Student: The target is para-aminobenzoate synthase component II from Alphaproteobacteria: MFILIDNYDSFTWNLWHFLSDLGARVEIIRNDAATADDIITRAPQGIIVSPGPGTPDDAGITIDLIRAAKGKIPLLGVCLGHQALAVAFGASIMRVDPPVHGKLSMVKRTYSNAVVTDIFANCPEDFPVTRYHSLVVDEATLPDELTVTARTAAGAIMGLSHCQAELHGVQFHPESIASVAGYRILGNFLKICGHDLPDEDTLAALETQILRLDQRFPDQMHA

The starting nanobody, numbered sequentially like the target, is: QVQLVESGGGLVQAGGSLRLSCAASGFTFILAELAWYRQAPGKEREWVAAILEFFGTIRYADSVKGRFTISRDNAKNTVYLQMNSLKPEDTAVYYCNVREIGLDLKITEYWGQGTQVTVSA

The two are predicted to dock like this:
């Protein structure tokens, strides 16, 4: 059982669908429908934090939940959730001008030879991702506890992981068309949580569908 | 501009083999899926096999699994479909298909003109 914290994101159901395709049972809870202690007490196998509008400070329980999950429950933050991970440990957020609005970018892994806890395991060194965001983590404010795990060629932080806990974040959208490593990244997180993935034929079918998500989720591909 | 030209079709007896080729030109791919489809007389076009280029992930329709092999030669910009143990039910026009996504996330789909495969009893 997994919990997906919905930060009122228009595309939360894509993220739910990707996780469900990987065999995860996922309960969606809005960021204002429970307390962080309620979520921790439920003892889910893992927590996923959705994208969303605004800043991490406007995202209900999200920052409190990330702090409470440290050392207890694995957590993956996506877009806004990635930014909330950074804020939870003392980093600041800055505006990107112009904002990134529905763009494909190449991302390079910056974390060498990852072990079992690497959410980019079995991903190429370079891979394409879909980006939708007006905010990024201010690297100058990044605390020692957080390690940069991926960047664009221009150096923008695209991934973070906590150095001592299973707290991970990605600035990009693994649940979107053209994020061809999305099932691998989400699957790697689910494996960190002790979840058994579907067989190889099922995973291959899912990967070949990524370039056809416009046919599966037509309303969710509009920029 | 991407252009797709199929070749290698023809008449073959049941149990025989053919190798289809799709010559591709004008590629500027960021991400692409390369596929074969077929259309028998009076039927809808159906998917046969695909490669997701980035990972090399390959899938086959159940009706051809174990008999057909899709492959690509990057040096020649050519996609192949090796068809073994052919059956009369495989009779169709075979189409090469490319579906790509650009930097702006726009989807473009390309089709070849098709090549006829006829399998006699």
């Amino acid at each position: 059982m997994f919990i997906l914290i919905d930060n009122y994101d228009s595309f939360t159901w894509n993220l739910w669908h990707f996780l469900s395709d990987l065999g995860a049972r996922v309960e969606i809870i809005r960021n204002d429908a429970a307390t962080a202690d309620d979520i921790i007490t439920r003892a889910p196998q893992g927590i996923i934090v959705s994208p969303g509008p605004g800043t991490p400070d406007d995202a209900g329980i999200t920052i409190d939940l990330i702090r409470a999950a440290k050392g207890k429950i694995p957590l993956l933050g996506v877009c806004l959730g990635h930014q909330a991970l950074a804020v939870a440990f003392g980093a600041s957020i800055m505006r990107v001008d112009p904002p990134v609005h529905g763009k494909l970018s190449m991302v390079k892994r910056t974390y060498s030879n990852a072990v079992v806890t690497d959410i980019f395991a079995n991903c190429p060194e370079d891979f394409p991702v879909t980006r939708y965001h007006s905010l990024v983590v201010d690297e100058a404010t990044l605390p020692d506890e957080l390690t940069v795990t991926a960047r664009t060629a221009a150096g923008a932080i695209m991934g973070l992981s906590h150095c001592q806990a299973e707290l991970h974040g990605v600035q990009f959208h693994p649940e979107s068309i053209a994020s061809v490593a999305g099932y691998r990244i989400l699957g790697n997180f689910l494996k960190i949580c002790g979840h058994d993935l579907p067989d190889e034929d099922t995973l291959a079918a899912l990967e070949t569908q990524i370039l056809r998500l416009d046919q599966r989720f037509p309303d969710q591909m509009h920029a | 501009q991407v252009q797709l030209v199929e070749s290698g079709g023809g008449l073959v007896q049941a149990g025989g083999s053919l190798r289809l080729s799709c010559a591709a030109s004008g590629f500027t791919f960021i991400l692409a899926e390369l596929a074969w489809y077929r259309q028998a007389p009076g039927k809808e076009r159906e998917w046969v096999a695909a490669i997701l280029e980035f990972f090399g992930t390959i899938r086959y329709a159940d009706s051809v699994k174990g008999r057909f092999t899709i492959s690509r030669d990057n040096a020649k910009n050519t996609v192949y479909l090796q068809m073994n143990s052919l059956k009369p039910e495989d009779t169709a026009v075979y189409y090469c298909n490319v579906r790509e996504i650009g930097l702006d996330l726009k989807i473009t789909e390309y089709w070849g003109q098709g090549t006829q495969v006829t399998v006699s009893a």

Tutor: Every structure and binding outcome here is a computational prediction rather than a measurement.

Student: What happens with isoleucine in place of the binder's Phe54 and methionine in place of Phe55?

Tutor: Predicted affinity increases greatly. Ile54 keeps the ring's contacts with target Pro124, Phe127 and Pro128, trading Val180 for Met106. Met55 stays against target Pro124, Val180, Ala181 and Arg184 but leaves Glu207, while binder Thr57 gains a hydrogen bond to Arg184. Slimmer hydrophobic side chains may fit this largely nonpolar patch better, though neither substitution can be credited alone. This variant becomes the template, the design we build on.

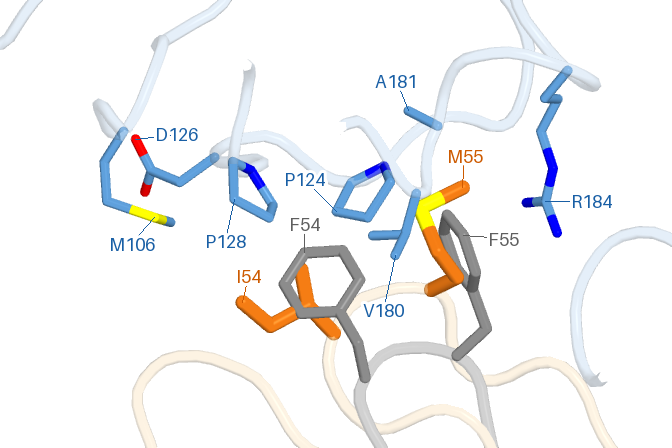
Isoleucine in place of Phe54 and methionine in place of Phe55, with old side chains gray, new ones orange, and target residues including Pro124, Pro128 and Val180 blue. Each close-up shows one of several predicted models, with close polar atoms joined by dashes; the description keeps to bonds found in a majority of the models.

Student: How about serine in place of Leu31 and glutamine in place of Glu109?

Tutor: Predicted binding is essentially unchanged. Leu31 rests on target Pro128 and Val180, whereas serine only grazes the surface, and Gln109 gives up a salt bridge to target Arg212. Neither interaction seems essential here. The template stays.

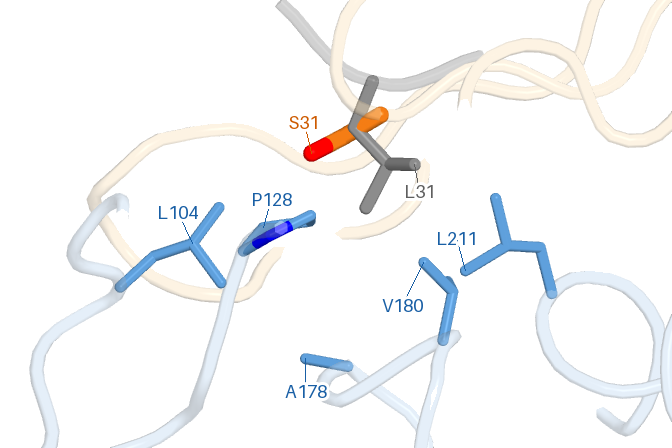
Serine in place of Leu31, near target Leu104, Pro128 and Val180.

Student: And glutamine in place of Met55?

Tutor: That variant is far less likely to bind, by the model. Methionine lies against target Pro124, Val180, Ala181 and Arg184, but with glutamine the nanobody cannot be placed reliably. The two are similar in length, so the likely trouble is burying a polar amide on a mostly nonpolar surface.

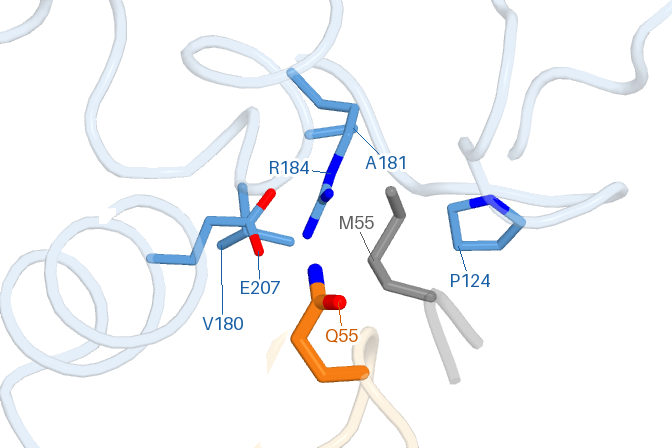
Glutamine in place of Met55, with target Pro124, Val180, Ala181 and Arg184.

Student: What does phenylalanine in place of Asn97 do?

Tutor: Predicted affinity decreases. Asn97, in CDR3, hydrogen-bonds to target Arg212. Phenylalanine cannot make that bond and finds no lasting contact to replace it, which may explain the loss. Asn97 stays.

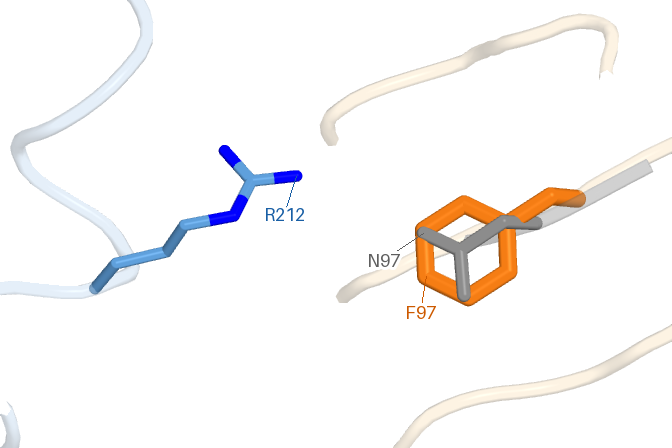
Phenylalanine in place of Asn97, with target Arg212.

Student: What about tryptophan in place of Glu33?

Tutor: Predicted affinity is much higher. This CDR1 glutamate touches target Thr208 and forms a salt bridge with Arg212. Tryptophan instead spreads across target Ile177, Val180, Thr208, Ile210 and Leu211, and hydrogen-bonds to the Glu207 backbone. The nanobody shifts, and its Arg99 gains a hydrogen bond to the backbone of target Ile210. The indole probably suits this site by covering nonpolar surface while satisfying its own NH. This is the new template.

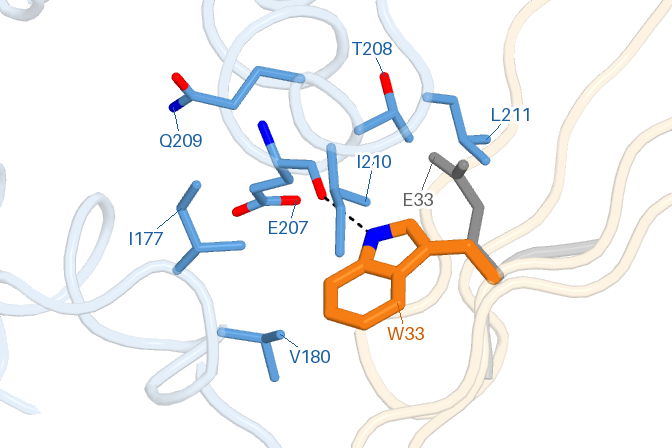
Tryptophan in place of Glu33, among target Ile177, Val180, Glu207, Ile210 and Leu211.

Student: Suppose we have valine in place of Met55 and alanine in place of Leu103?

Tutor: The pair underperforms badly in silico and is dropped. Val55 touches the same target residues as methionine, and Ala103 keeps the backbone hydrogen bond to target Leu104, so the contacts explain little. Shorter side chains may fill the space less well, but their effects cannot be separated.

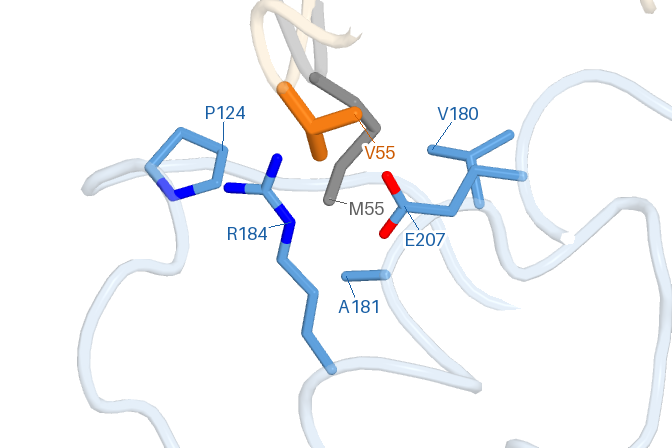
Valine in place of Met55, near target Pro124, Val180, Ala181 and Arg184.

Student: And tryptophan in place of Leu103?

Tutor: Predicted affinity holds about level, so the template keeps leucine. Tryptophan adds packing against target Leu104 and preserves the hydrogen bond to it. That bond joins the two backbones, which may be why a larger side chain matters little.

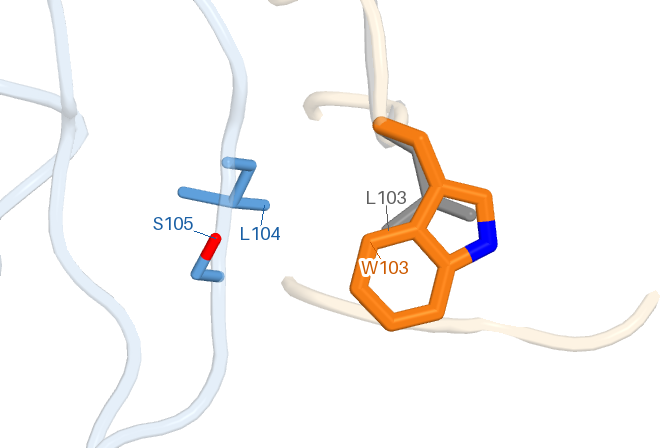
Tryptophan in place of Leu103, beside target Leu104 and Ser105.

Student: What comes of glycine in place of Ala50 with isoleucine in place of Leu103?

Tutor: Predicted binding is reduced, and neither is kept. Ile103 retains the backbone bond, while Gly50 loses alanine's faint contact with target Leu211 and Leu213. Binder Trp33 also loses its hold on target Ile177, Val180 and the Glu207 backbone. That disturbance could be the cost, and either substitution could cause it.

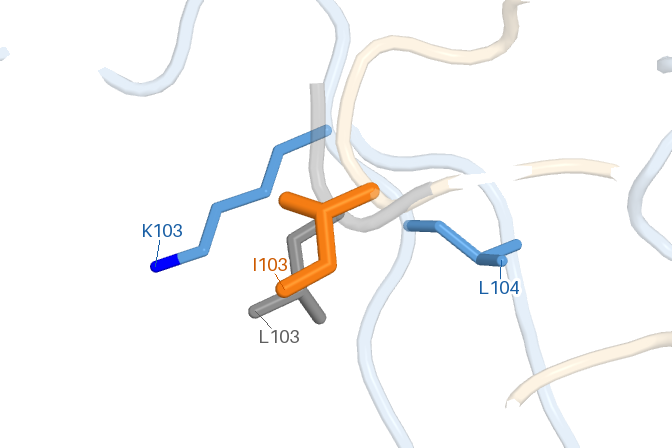
Isoleucine in place of Leu103, beside target Lys103 and Leu104.

Student: How does histidine in place of Arg59 fare?

Tutor: It outperforms the template in silico and replaces it. Arg59, in CDR2, lies along target Ala204, Ala205 and Thr208 and pairs with Asp214. Histidine gives up Thr208 and the salt bridge, keeps both alanines, and packs against and hydrogen-bonds to target Asp201. Binder Ala35 and Trp47 also gain contact with target Leu211. The compact ring may let the nanobody settle better against this helical stretch.

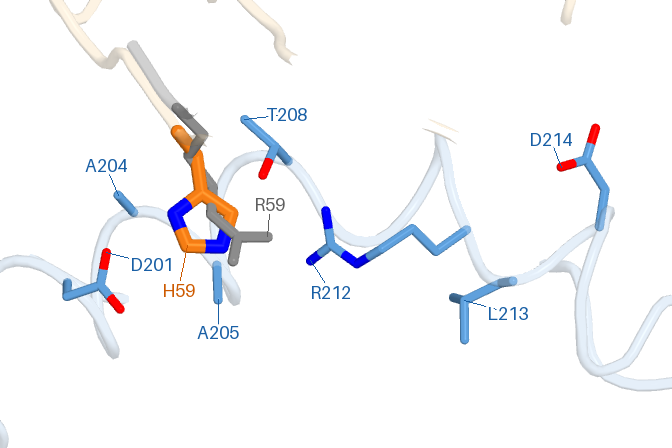
Histidine in place of Arg59, with target Asp201, Ala204, Ala205 and Asp214.

Student: What about glutamine in place of Leu105?

Tutor: Predicted affinity is lower, so leucine remains. In CDR3, it covers target Gly102, Lys103 and Leu104. Glutamine leaves the latter two and hydrogen-bonds to target Thr130 and the Gly102 backbone. Those bonds presumably fail to repay the lost packing and the cost of stripping water from an amide.

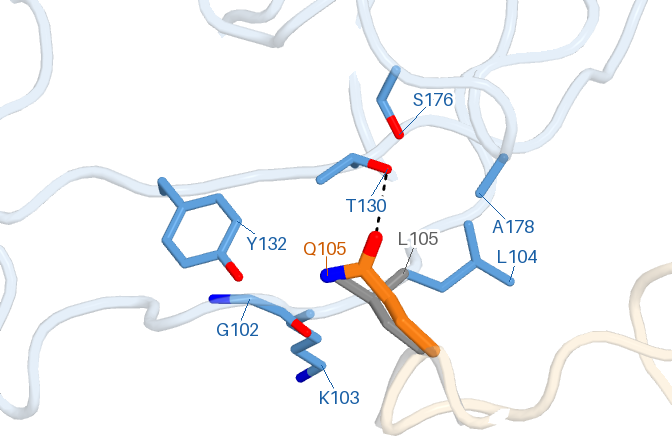
Glutamine in place of Leu105, near target Gly102, Lys103, Leu104 and Thr130.

Student: And asparagine in place of Ala50?

Tutor: By the model, this variant is less likely to bind. Alanine touches target Thr208, and asparagine reaches Leu211 as well, but binder His59 stops packing against target Asp201. A larger, polar group may be awkward in this spot. The template is unchanged.

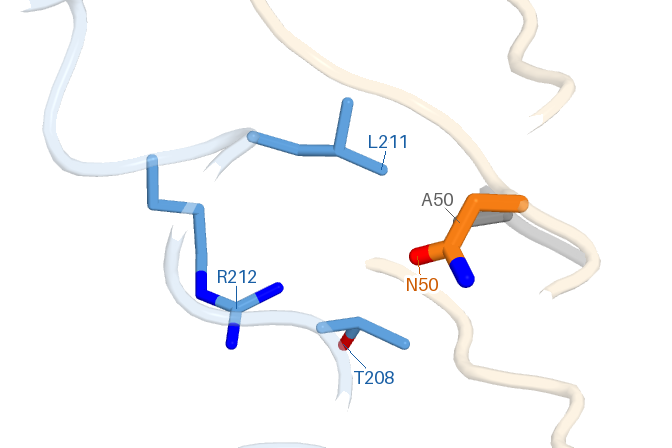
Asparagine in place of Ala50, near target Thr208, Leu211 and Arg212.

Student: What follows from leucine in place of Arg99 and methionine in place of Ile107?

Tutor: Predicted binding stays about the same, and the pair is not carried forward. Leu99 still lies against target Ile210 and Leu211, without arginine's hydrogen bond to the Ile210 backbone. Met107 contacts target Ile210 instead of Met221. The effects may be small, or they may cancel.

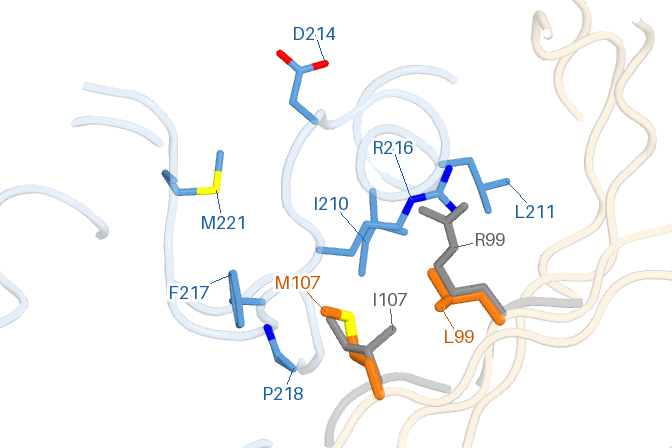
Leucine in place of Arg99 and methionine in place of Ile107, with target Ile210, Leu211 and Met221.

Student: How about aspartate in place of Leu31 and valine in place of Ile54?

Tutor: Predicted affinity decreases sharply, and no dependable binding arrangement emerges. In the template, which stays, Leu31 sits on target Leu104, Pro128, Ala178 and Val180, while Ile54 makes only glancing contacts. Since serine at 31 is tolerated in an earlier template, a charge on this nonpolar patch is a plausible culprit, though valine may contribute.

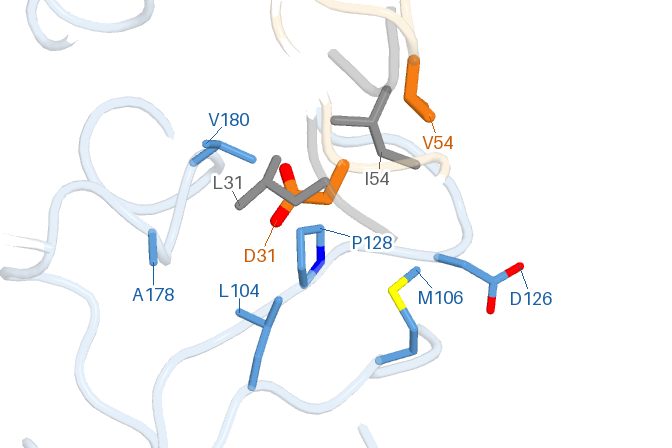
Aspartate in place of Leu31 and valine in place of Ile54, laid onto the template's pose near target Leu104, Pro128 and Val180.

Student: What does leucine in place of Ala50 do?

Tutor: Predicted binding is greatly reduced. Leucine keeps target Thr208 and adds Leu211, but binder Trp33 and Ala35 both lose Leu211, and binder Trp47 loses target Arg212. Together with the asparagine variant, this suggests that bulk at 50, polar or not, disrupts its neighbours' packing. Alanine is retained.

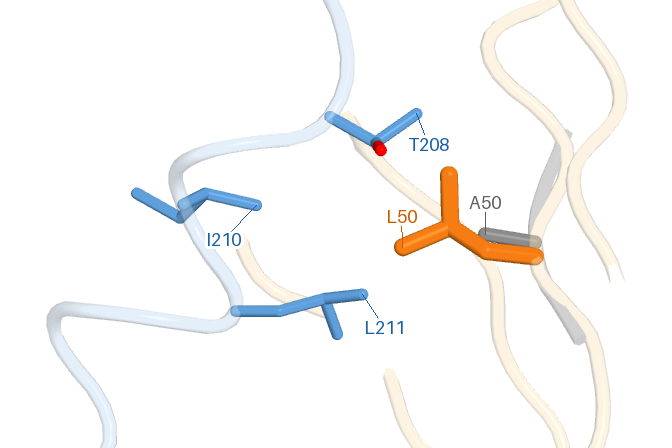
Leucine in place of Ala50, near target Thr208, Ile210 and Leu211.

Student: And leucine in place of Met55?

Tutor: Predicted affinity is roughly unchanged, so methionine stays. Leucine preserves the contacts with target Pro124, Val180, Ala181 and Arg184, including the hydrogen bond from its own backbone to Arg184, and adds Glu207. Another nonpolar side chain of similar volume apparently serves as well.

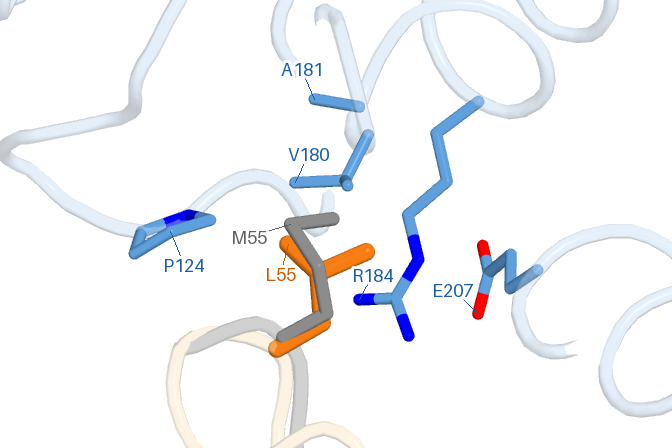
Leucine in place of Met55, with target Pro124, Val180, Arg184 and Glu207.

Student: Which design is best overall?

Tutor: The one with tryptophan in place of Glu33, isoleucine in place of Phe54, methionine in place of Phe55 and histidine in place of Arg59. Its predicted affinity is far higher than the starting nanobody's, and its interface is modelled with confidence.

Its sequence is: QVQLVESGGGLVQAGGSLRLSCAASGFTFILAWLAWYRQAPGKEREWVAAILEIMGTIHYADSVKGRFTISRDNAKNTVYLQMNSLKPEDTAVYYCNVREIGLDLKITEYWGQGTQVTVSA

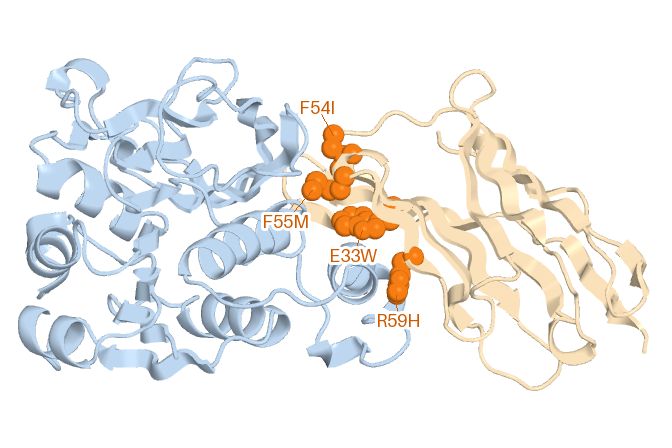
The whole final complex, with the target pale blue, the binder pale orange and the side chains that differ from the start as orange spheres.

Student: So what does this target want from a binder?

Tutor: The predictions favor well-fitted nonpolar packing supported by hydrogen bonds. Tryptophan at binder position 33 covers the target's patch around Ile177, Val180, Ile210 and Leu211. Methionine or leucine at 55 suits the surface by target Pro124 and Ala181, alongside isoleucine at 54, whose own contribution is uncertain. Histidine at 59 reaches target Asp201, and alanine at 50 appears to leave its neighbours room. In CDR3, the backbone at 103 and leucine at 105 hold the target's strand around Leu104.

They disfavor glutamine at 55 or 105, larger side chains at 50, phenylalanine at 97 and, less certainly, aspartate at 31 or valine at 55. Nor do they reward polar contacts for their own sake: predicted affinity increases at 33 and 59 despite lost salt bridges, and decreases at 105 despite new hydrogen bonds.